The target is an RNase H type-1 domain-containing protein from Paenibacillus.

Target sequence: MTTFKVYTDASSRYKAIVEDVGSERQLRKVYPSSIGAVIKDGEQVVGAISERIGFSDSNYAEFLAMYTACRYLIDHNISKVDFYADCLNLVMMVNQQIISGIPELRKLSYAILDCLNQIENYTITWIPRNSNKEAHHMAAQAFKVS

Starting minibinder: MSKLREAALELVEFLIKFIKNAKGFSPKIKKFLIESLKQFKEFLKNTKAPITPENVQEFFDDPLDFYYFYYRN

Nothing here has been measured in a laboratory: all structures and effects on binding are a model's predictions.

What happens when the binder takes lysine in place of Glu42, on helix 2, and aspartate in place of Glu58, on helix 3?

Result: The predicted effect is positive, and this variant becomes the running best. The starting design has no reliable placement on the target, but now Lys42 hydrogen bonds to target Thr125. Asp58 rests on target Pro128, forms a salt bridge with Arg129 and hydrogen bonds to the backbone of Arg129 and Asn130. A short acid seems well suited there, though either replacement could explain the gain.

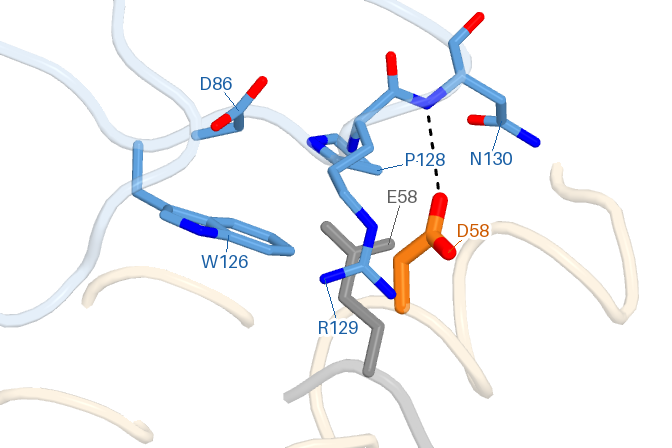
Aspartate (orange) in place of Glu58 (gray), with target residues in blue, including Pro128, Arg129 and Asn130. Here and below, any dashes link polar atoms that lie close in one sampled model; a bond that most other predictions lack is treated as absent in the text.

How does the binder fare with leucine in place of Gln39 and tryptophan in place of both Phe43 and Phe69?

Result: The modelled interaction gets much weaker, with no dependable pose. On helix 2 of the running best, Gln39 hydrogen bonds to the backbone of target Trp126, and Phe43 lies against Trp126 and Pro128. Phe69, on helix 3, meets target Phe63, Asn89, Ser100 and Leu105. Leucine's side chain cannot hydrogen bond, and either tryptophan may be too bulky.

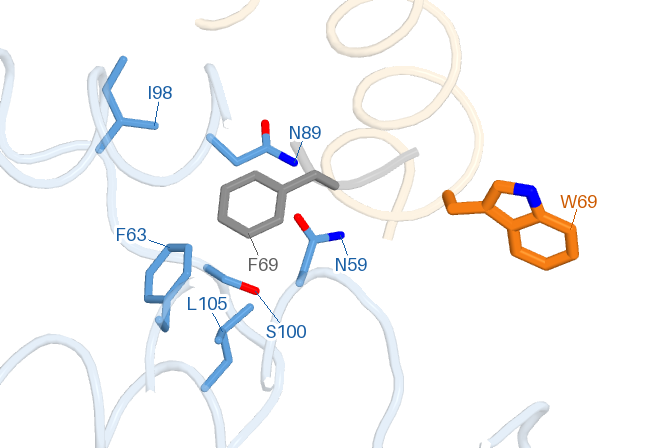
Tryptophan in place of Phe69, overlaid on the earlier pose near target Phe63, Asn89 and Leu105.

What about serine in place of the binder's Phe43, alone?

Result: The predicted effect is strongly negative, and the binder can no longer be placed reliably. Small, polar serine probably cannot cover target Trp126 and Pro128 as the aromatic ring does.

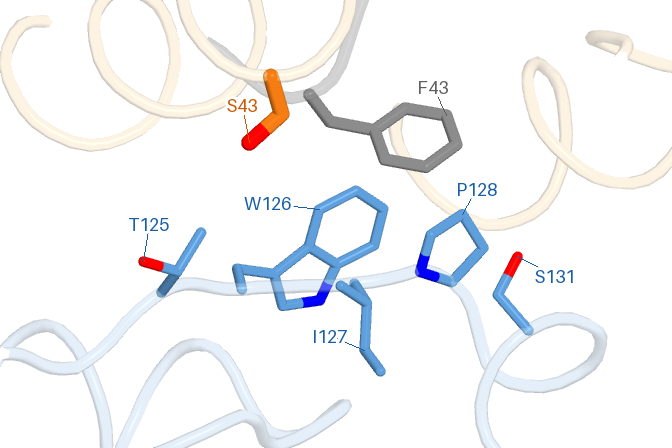
Serine in place of Phe43, overlaid on the earlier pose beside target Trp126 and Pro128.

What follows from alanine in place of binder Ser36, serine in place of Asp58 and tryptophan in place of Phe69?

Result: This variant weakens the modelled interaction and leaves the pose uncertain. In the running best, Ser36 on helix 2 touches target Leu88. Serine at 58 lacks the charge for a salt bridge with target Arg129, a plausible cost, but one that cannot be separated from the other replacements.

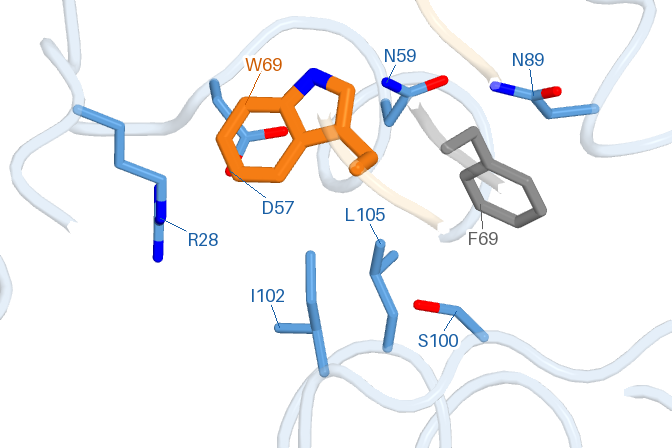
Tryptophan in place of Phe69, with target Asn89, Ser100, Ile102 and Leu105.

Suppose the binder has tyrosine in place of Phe32 and glutamate in place of Asp65. What changes?

Result: A large negative effect is predicted, and no clear binding arrangement remains. Phe32, on helix 2, sits against target Met92 and Ile98, where an added hydroxyl might be costly to bury. Asp65, on helix 3, only grazes target Asn59 and Asn89, though lengthening it could also matter.

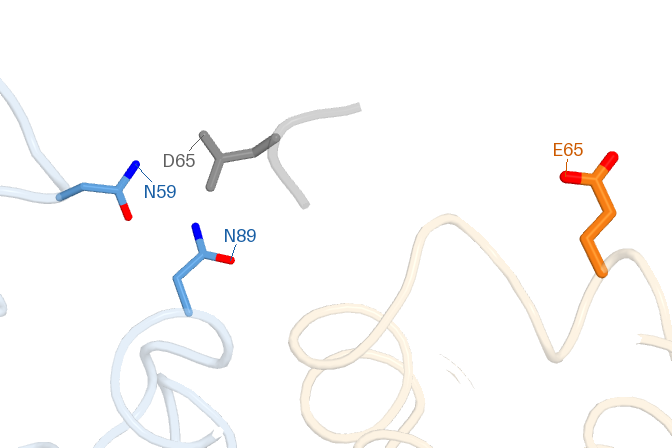
Glutamate in place of Asp65, overlaid on the earlier pose near target Asn59 and Asn89.

What is the effect of aspartate in place of both Phe40 and Phe59 in the binder, with tyrosine in place of Phe69?

Result: The modelled interaction becomes far weaker, without a trustworthy pose. Phe40 on helix 2 and Phe59 on helix 3 both contact target Trp126, and Phe59 also reaches target Leu88. Acids probably suit this hydrophobic patch poorly, since burying a charge strips it of water. The tyrosine's share is unknown.

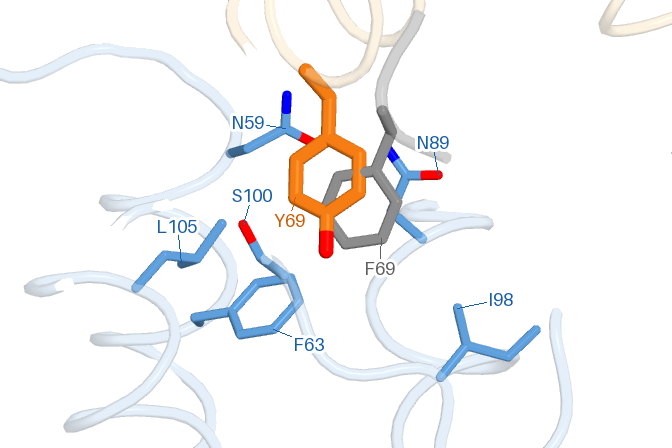
Tyrosine in place of Phe69, with target Phe63, Asn89, Ser100 and Leu105.

How does tryptophan in place of binder Phe40 compare with the running best?

Result: Its predicted effect is sharply negative, and the pose is unresolved. Aromatic character alone appears insufficient beside target Trp126. The larger ring system may crowd either the target or the binder's own helices.

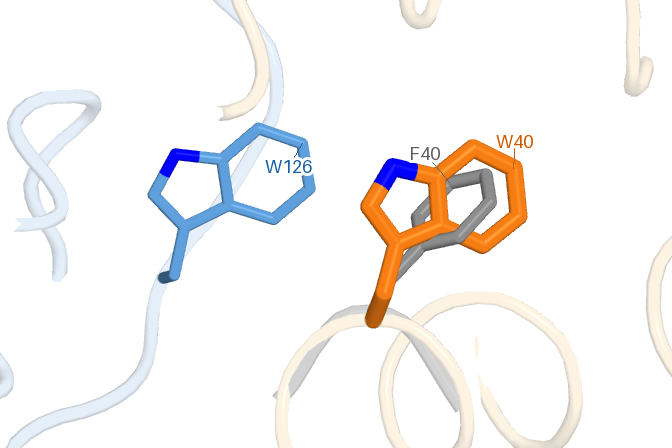
Tryptophan in place of Phe40, overlaid on the earlier pose beside target Trp126.

And tryptophan in place of the binder's Asp58?

Result: The modelled interaction weakens greatly, leaving no settled placement. Tryptophan can neither pair with the charge of target Arg129 nor accept backbone hydrogen bonds as aspartate can, which probably explains the loss. Its bulk may add to the cost.

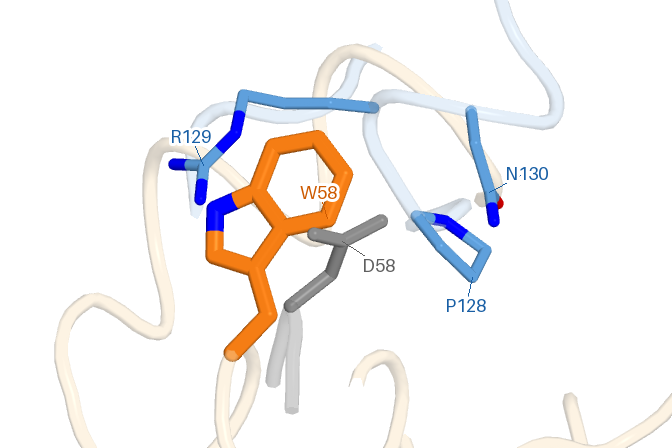
Tryptophan in place of Asp58, overlaid on the earlier pose near target Pro128, Arg129 and Asn130.

What do valine in place of Phe32 and asparagine in place of Phe69 do to the binder?

Result: Together they have a strongly negative predicted effect, with no reliable pose. One ring is removed from target Met92 and Ile98, and another from the surface around target Leu105. Lost hydrophobic coverage at either site could be responsible.

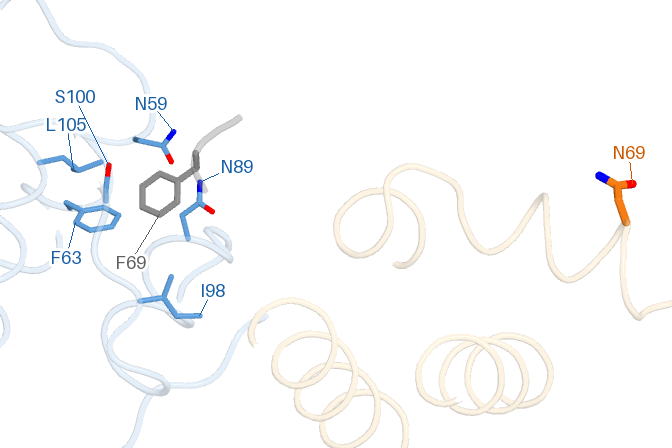
Asparagine in place of Phe69, overlaid on the earlier pose near target Asn89, Ser100 and Leu105.

What happens with glutamate in place of binder Gln39?

Result: The modelled interaction gets stronger, and Glu39 joins the running best. Like glutamine, it lies against target Val91, Met92 and Trp126 and hydrogen bonds to the Trp126 backbone. Meanwhile, binder Lys42 loses its hold on target Thr125. These contacts do not explain the gain.

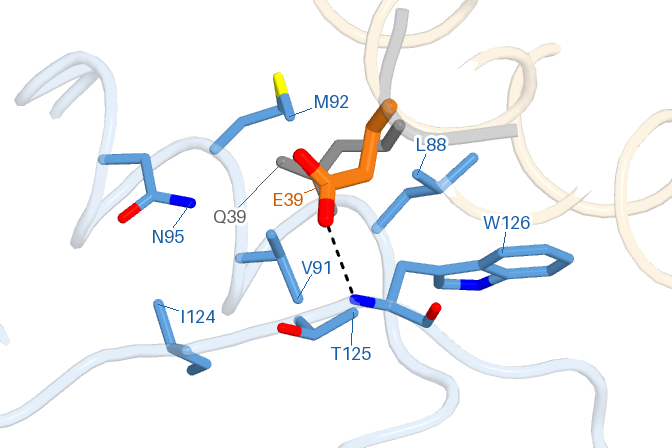
Glutamate in place of Gln39, with target Val91, Met92, Asn95 and Trp126.

How does the binder respond to alanine in place of Lys28, valine in place of Phe69 and glutamine in place of Tyr70?

Result: The predicted effect is negative. Lys28 has little contact to lose, but Val69 gives up the ring's packing around target Ile102 and Leu105. Gln70 only brushes target Ser100 and Gly101, whereas tyrosine rests on Asn89, Ile98 and Ser100. Binder Glu39 also switches its hydrogen bond from target Trp126 to Asn95. Reduced packing by helix 3 seems the likeliest cost.

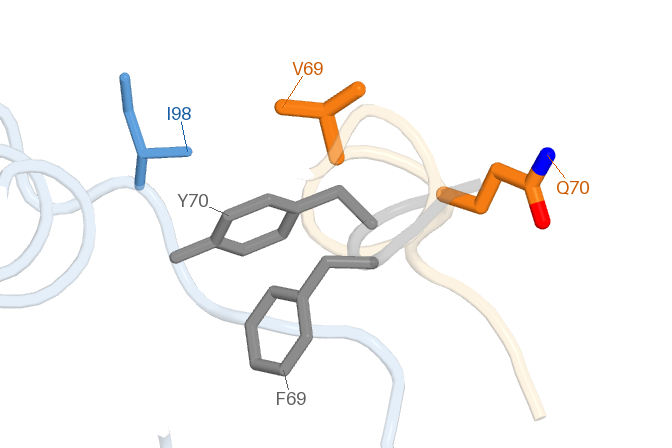
Valine in place of Phe69 and glutamine in place of Tyr70 near target Ile98, with the old binder overlaid on the new pose.

What does alanine in place of Arg72, at the end of the binder's helix 3, do?

Result: It makes the modelled interaction weaker. Both side chains touch target Ile102, so the contacts offer no clear reason. Arginine's length or charge may contribute.

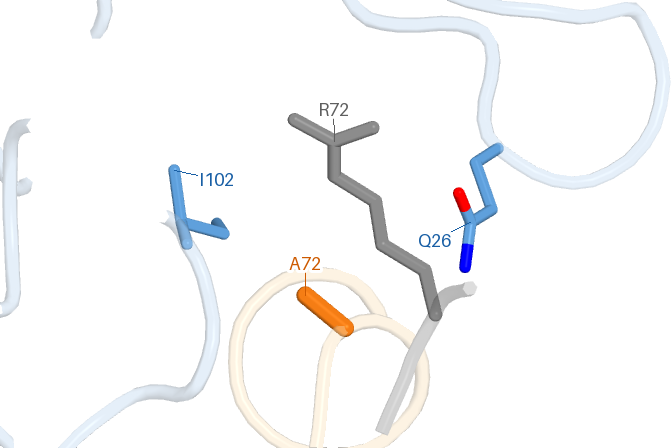
Alanine in place of Arg72, with target Gln26 and Ile102.

What if the binder carries alanine in place of both Glu35 and Asn55, and glutamine in place of Asp62?

Result: The predicted effect is positive, and all three replacements are carried forward. On helix 3, Asp62 merely touches target Leu88, whereas Gln62 also reaches Trp126 and hydrogen bonds to the backbone of Asp86 and Leu88. Its amide can donate hydrogen bonds, which may help. Ala35 and Ala55 keep their packing on target Gln96 and Pro128 but lose hydrogen bonds to Gln96 and Asn130. The pose shifts too, with binder Glu39 bonding to target Asn95 instead of Trp126, so no single replacement earns the credit.

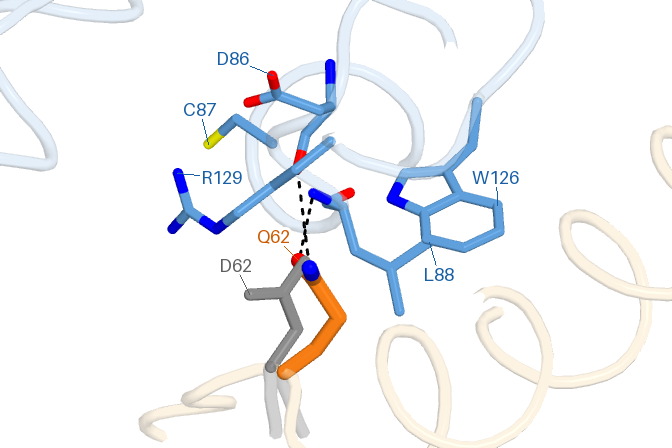
Glutamine in place of Asp62, with target Asp86, Leu88 and Trp126.

How does a variant with valine in place of binder Phe40, leucine in place of Asp58 and methionine in place of Leu64 fare?

Result: Its modelled interaction is much weaker and its placement uncertain. Valine offers target Trp126 less surface, and leucine cannot reproduce aspartate's hydrogen bond to the target's Arg129 backbone. Either could matter, as could altering Leu64, which touches target Leu88 from helix 3.

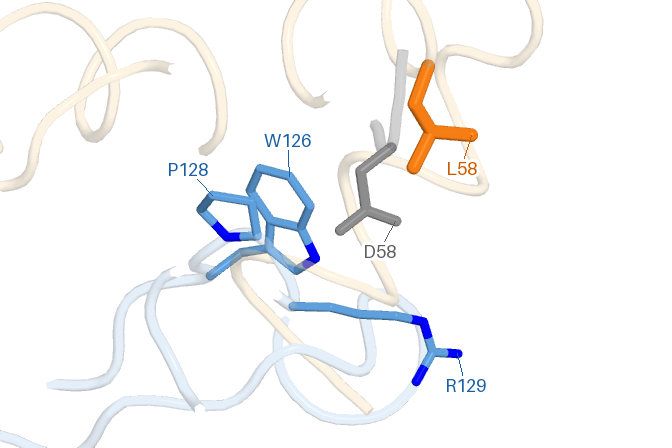
Leucine in place of Asp58, overlaid on the earlier pose near target Pro128 and Arg129.

What comes of asparagine in place of the binder's Phe43?

Result: The predicted effect is large and negative, with no dependable pose. Phe43 covers target Trp126, Ile127 and Pro128 in the running best. As with serine, a smaller polar residue seems unable to stand in for that broad nonpolar face.

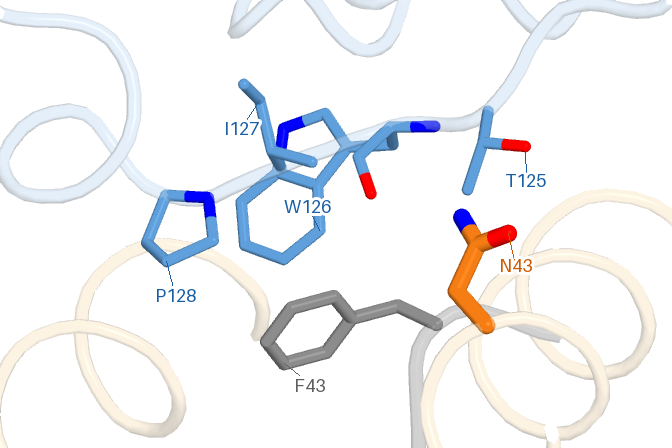
Asparagine in place of Phe43, overlaid on the earlier pose beside target Trp126, Ile127 and Pro128.

What about leucine in place of binder Ala35, tryptophan in place of Phe59 and glutamate in place of Pro63?

Result: The modelled interaction strengthens, making this variant the running best. Leu35 still meets target Gln96, and Trp59 still meets target Leu88 and Trp126, each with a larger side chain. Glu63 only grazes target Leu88 and lacks Pro63's backbone hydrogen bond to target Asn89, though removing proline may steady helix 3. As the pose shifts, binder Asn46 hydrogen bonds to target Thr125 and binder Thr47 reaches target Tyr84, while binder Phe32 leaves target Met92 and Ile98. Which replacement helps is unresolved.

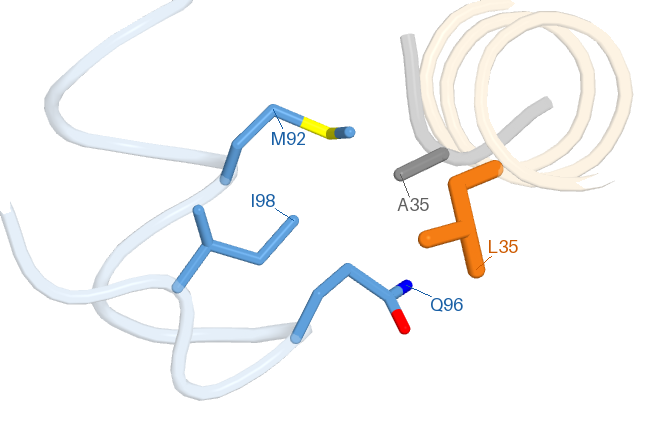
Leucine in place of Ala35, with target Met92, Gln96 and Ile98.

What follows when the binder takes tyrosine in place of Phe25, tryptophan in place of Phe69 and glutamine in place of Asn73?

Result: A negative effect is predicted. Loop position 25 makes no lasting target contact either way. Trp69 touches target Asn89 and Ser100 but gives up Ile102 and Leu105, and binder Asn46 loses target Thr125. The terminal Gln73 adds hydrogen bonds to target Ser100 and the Gly101 backbone, which apparently do not make up for those losses.

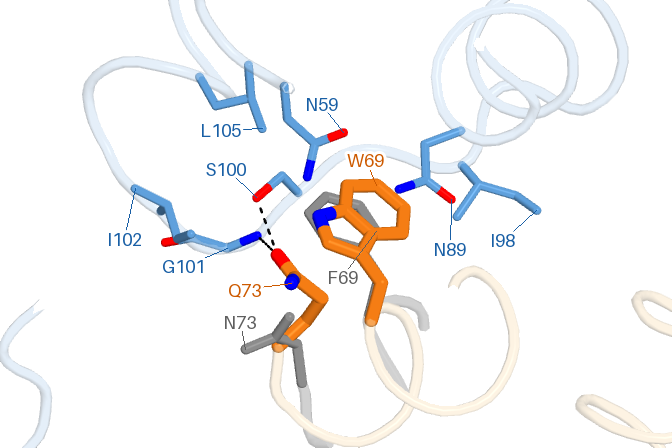
Tryptophan in place of Phe69 and glutamine in place of Asn73, with target Asn89, Ser100, Gly101 and Ile102.

How do phenylalanine in place of Leu35, glutamine in place of Phe66 and threonine in place of Phe69 affect the binder?

Result: The modelled interaction gets far weaker, and no clear pose emerges. Phe66 spans target Asn89, Met92 and Ile98, while Phe69 covers target Ser100, Ile102 and Leu105. Exchanging both rings for polar groups probably strips helix 3 of useful packing, though the bulkier residue beside target Gln96 may also contribute.

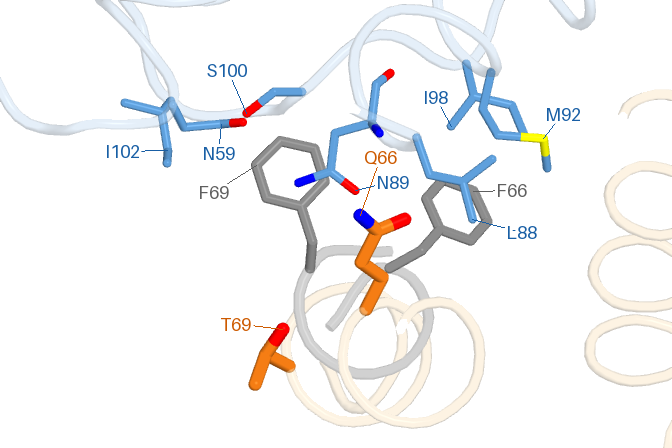
Glutamine in place of Phe66 and threonine in place of Phe69, overlaid on the earlier pose near target Met92, Ile98 and Ile102.

What is the effect of alanine in place of binder Phe32 together with tryptophan in place of Phe69?

Result: The predicted effect is strongly negative, with no reliable placement. Tryptophan may disturb the fit against target Ile102 and Leu105. Phe32 has no persistent target contact in the running best, so any cost there is probably indirect, perhaps through the binder's fold.

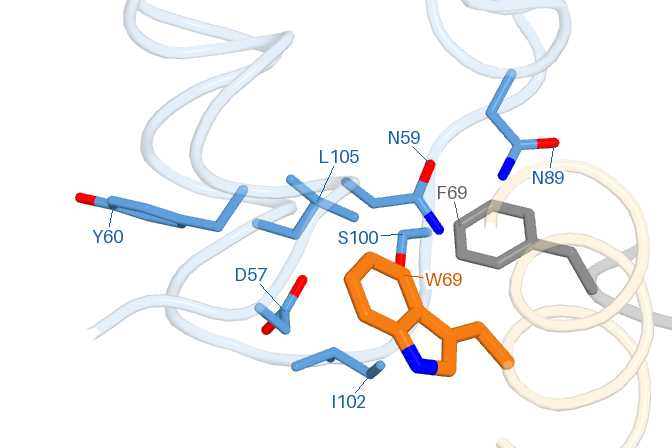
Tryptophan in place of Phe69, with target Ser100, Ile102 and Leu105.

The best design overall carries Leu35, Glu39, Lys42, Ala55, Asp58, Trp59, Gln62 and Glu63. Its modelled interaction is far stronger than the starting design's, and its interface is predicted with confidence.

Final sequence: MSKLREAALELVEFLIKFIKNAKGFSPKIKKFLILSLKEFKKFLKNTKAPITPEAVQDWFDQELDFYYFYYRN

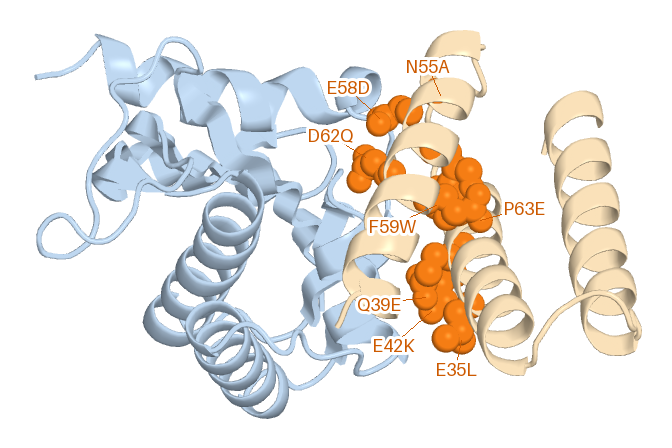
The final complex, with the target pale blue, the binder pale orange and side chains that differ from the start as orange spheres.

The predictions favor an aromatic cluster around target Leu88, Trp126 and Pro128, supplied by binder Phe40, Phe43 and Trp59. Single replacements support phenylalanine at both 40 and 43. Binder Phe66, Phe69 and Tyr70 cover a second patch around target Met92, Ile98, Ile102 and Leu105. Every variant that alters Phe69 has a weaker modelled interaction, although none alters it alone.

Around these rings, the predictions favor a short acid at binder position 58 for target Arg129, glutamate at 39 near target Asn95 and Gln96, and arginine over alanine at 72. Glutamine at 62, bonding to the target backbone, and leucine at 35 are supported only in combination with other replacements. The changes to avoid are small polar residues at 43, tryptophan at 40 or 58 and, less certainly, acids against target Trp126 or the loss of helix 3's aromatic rings.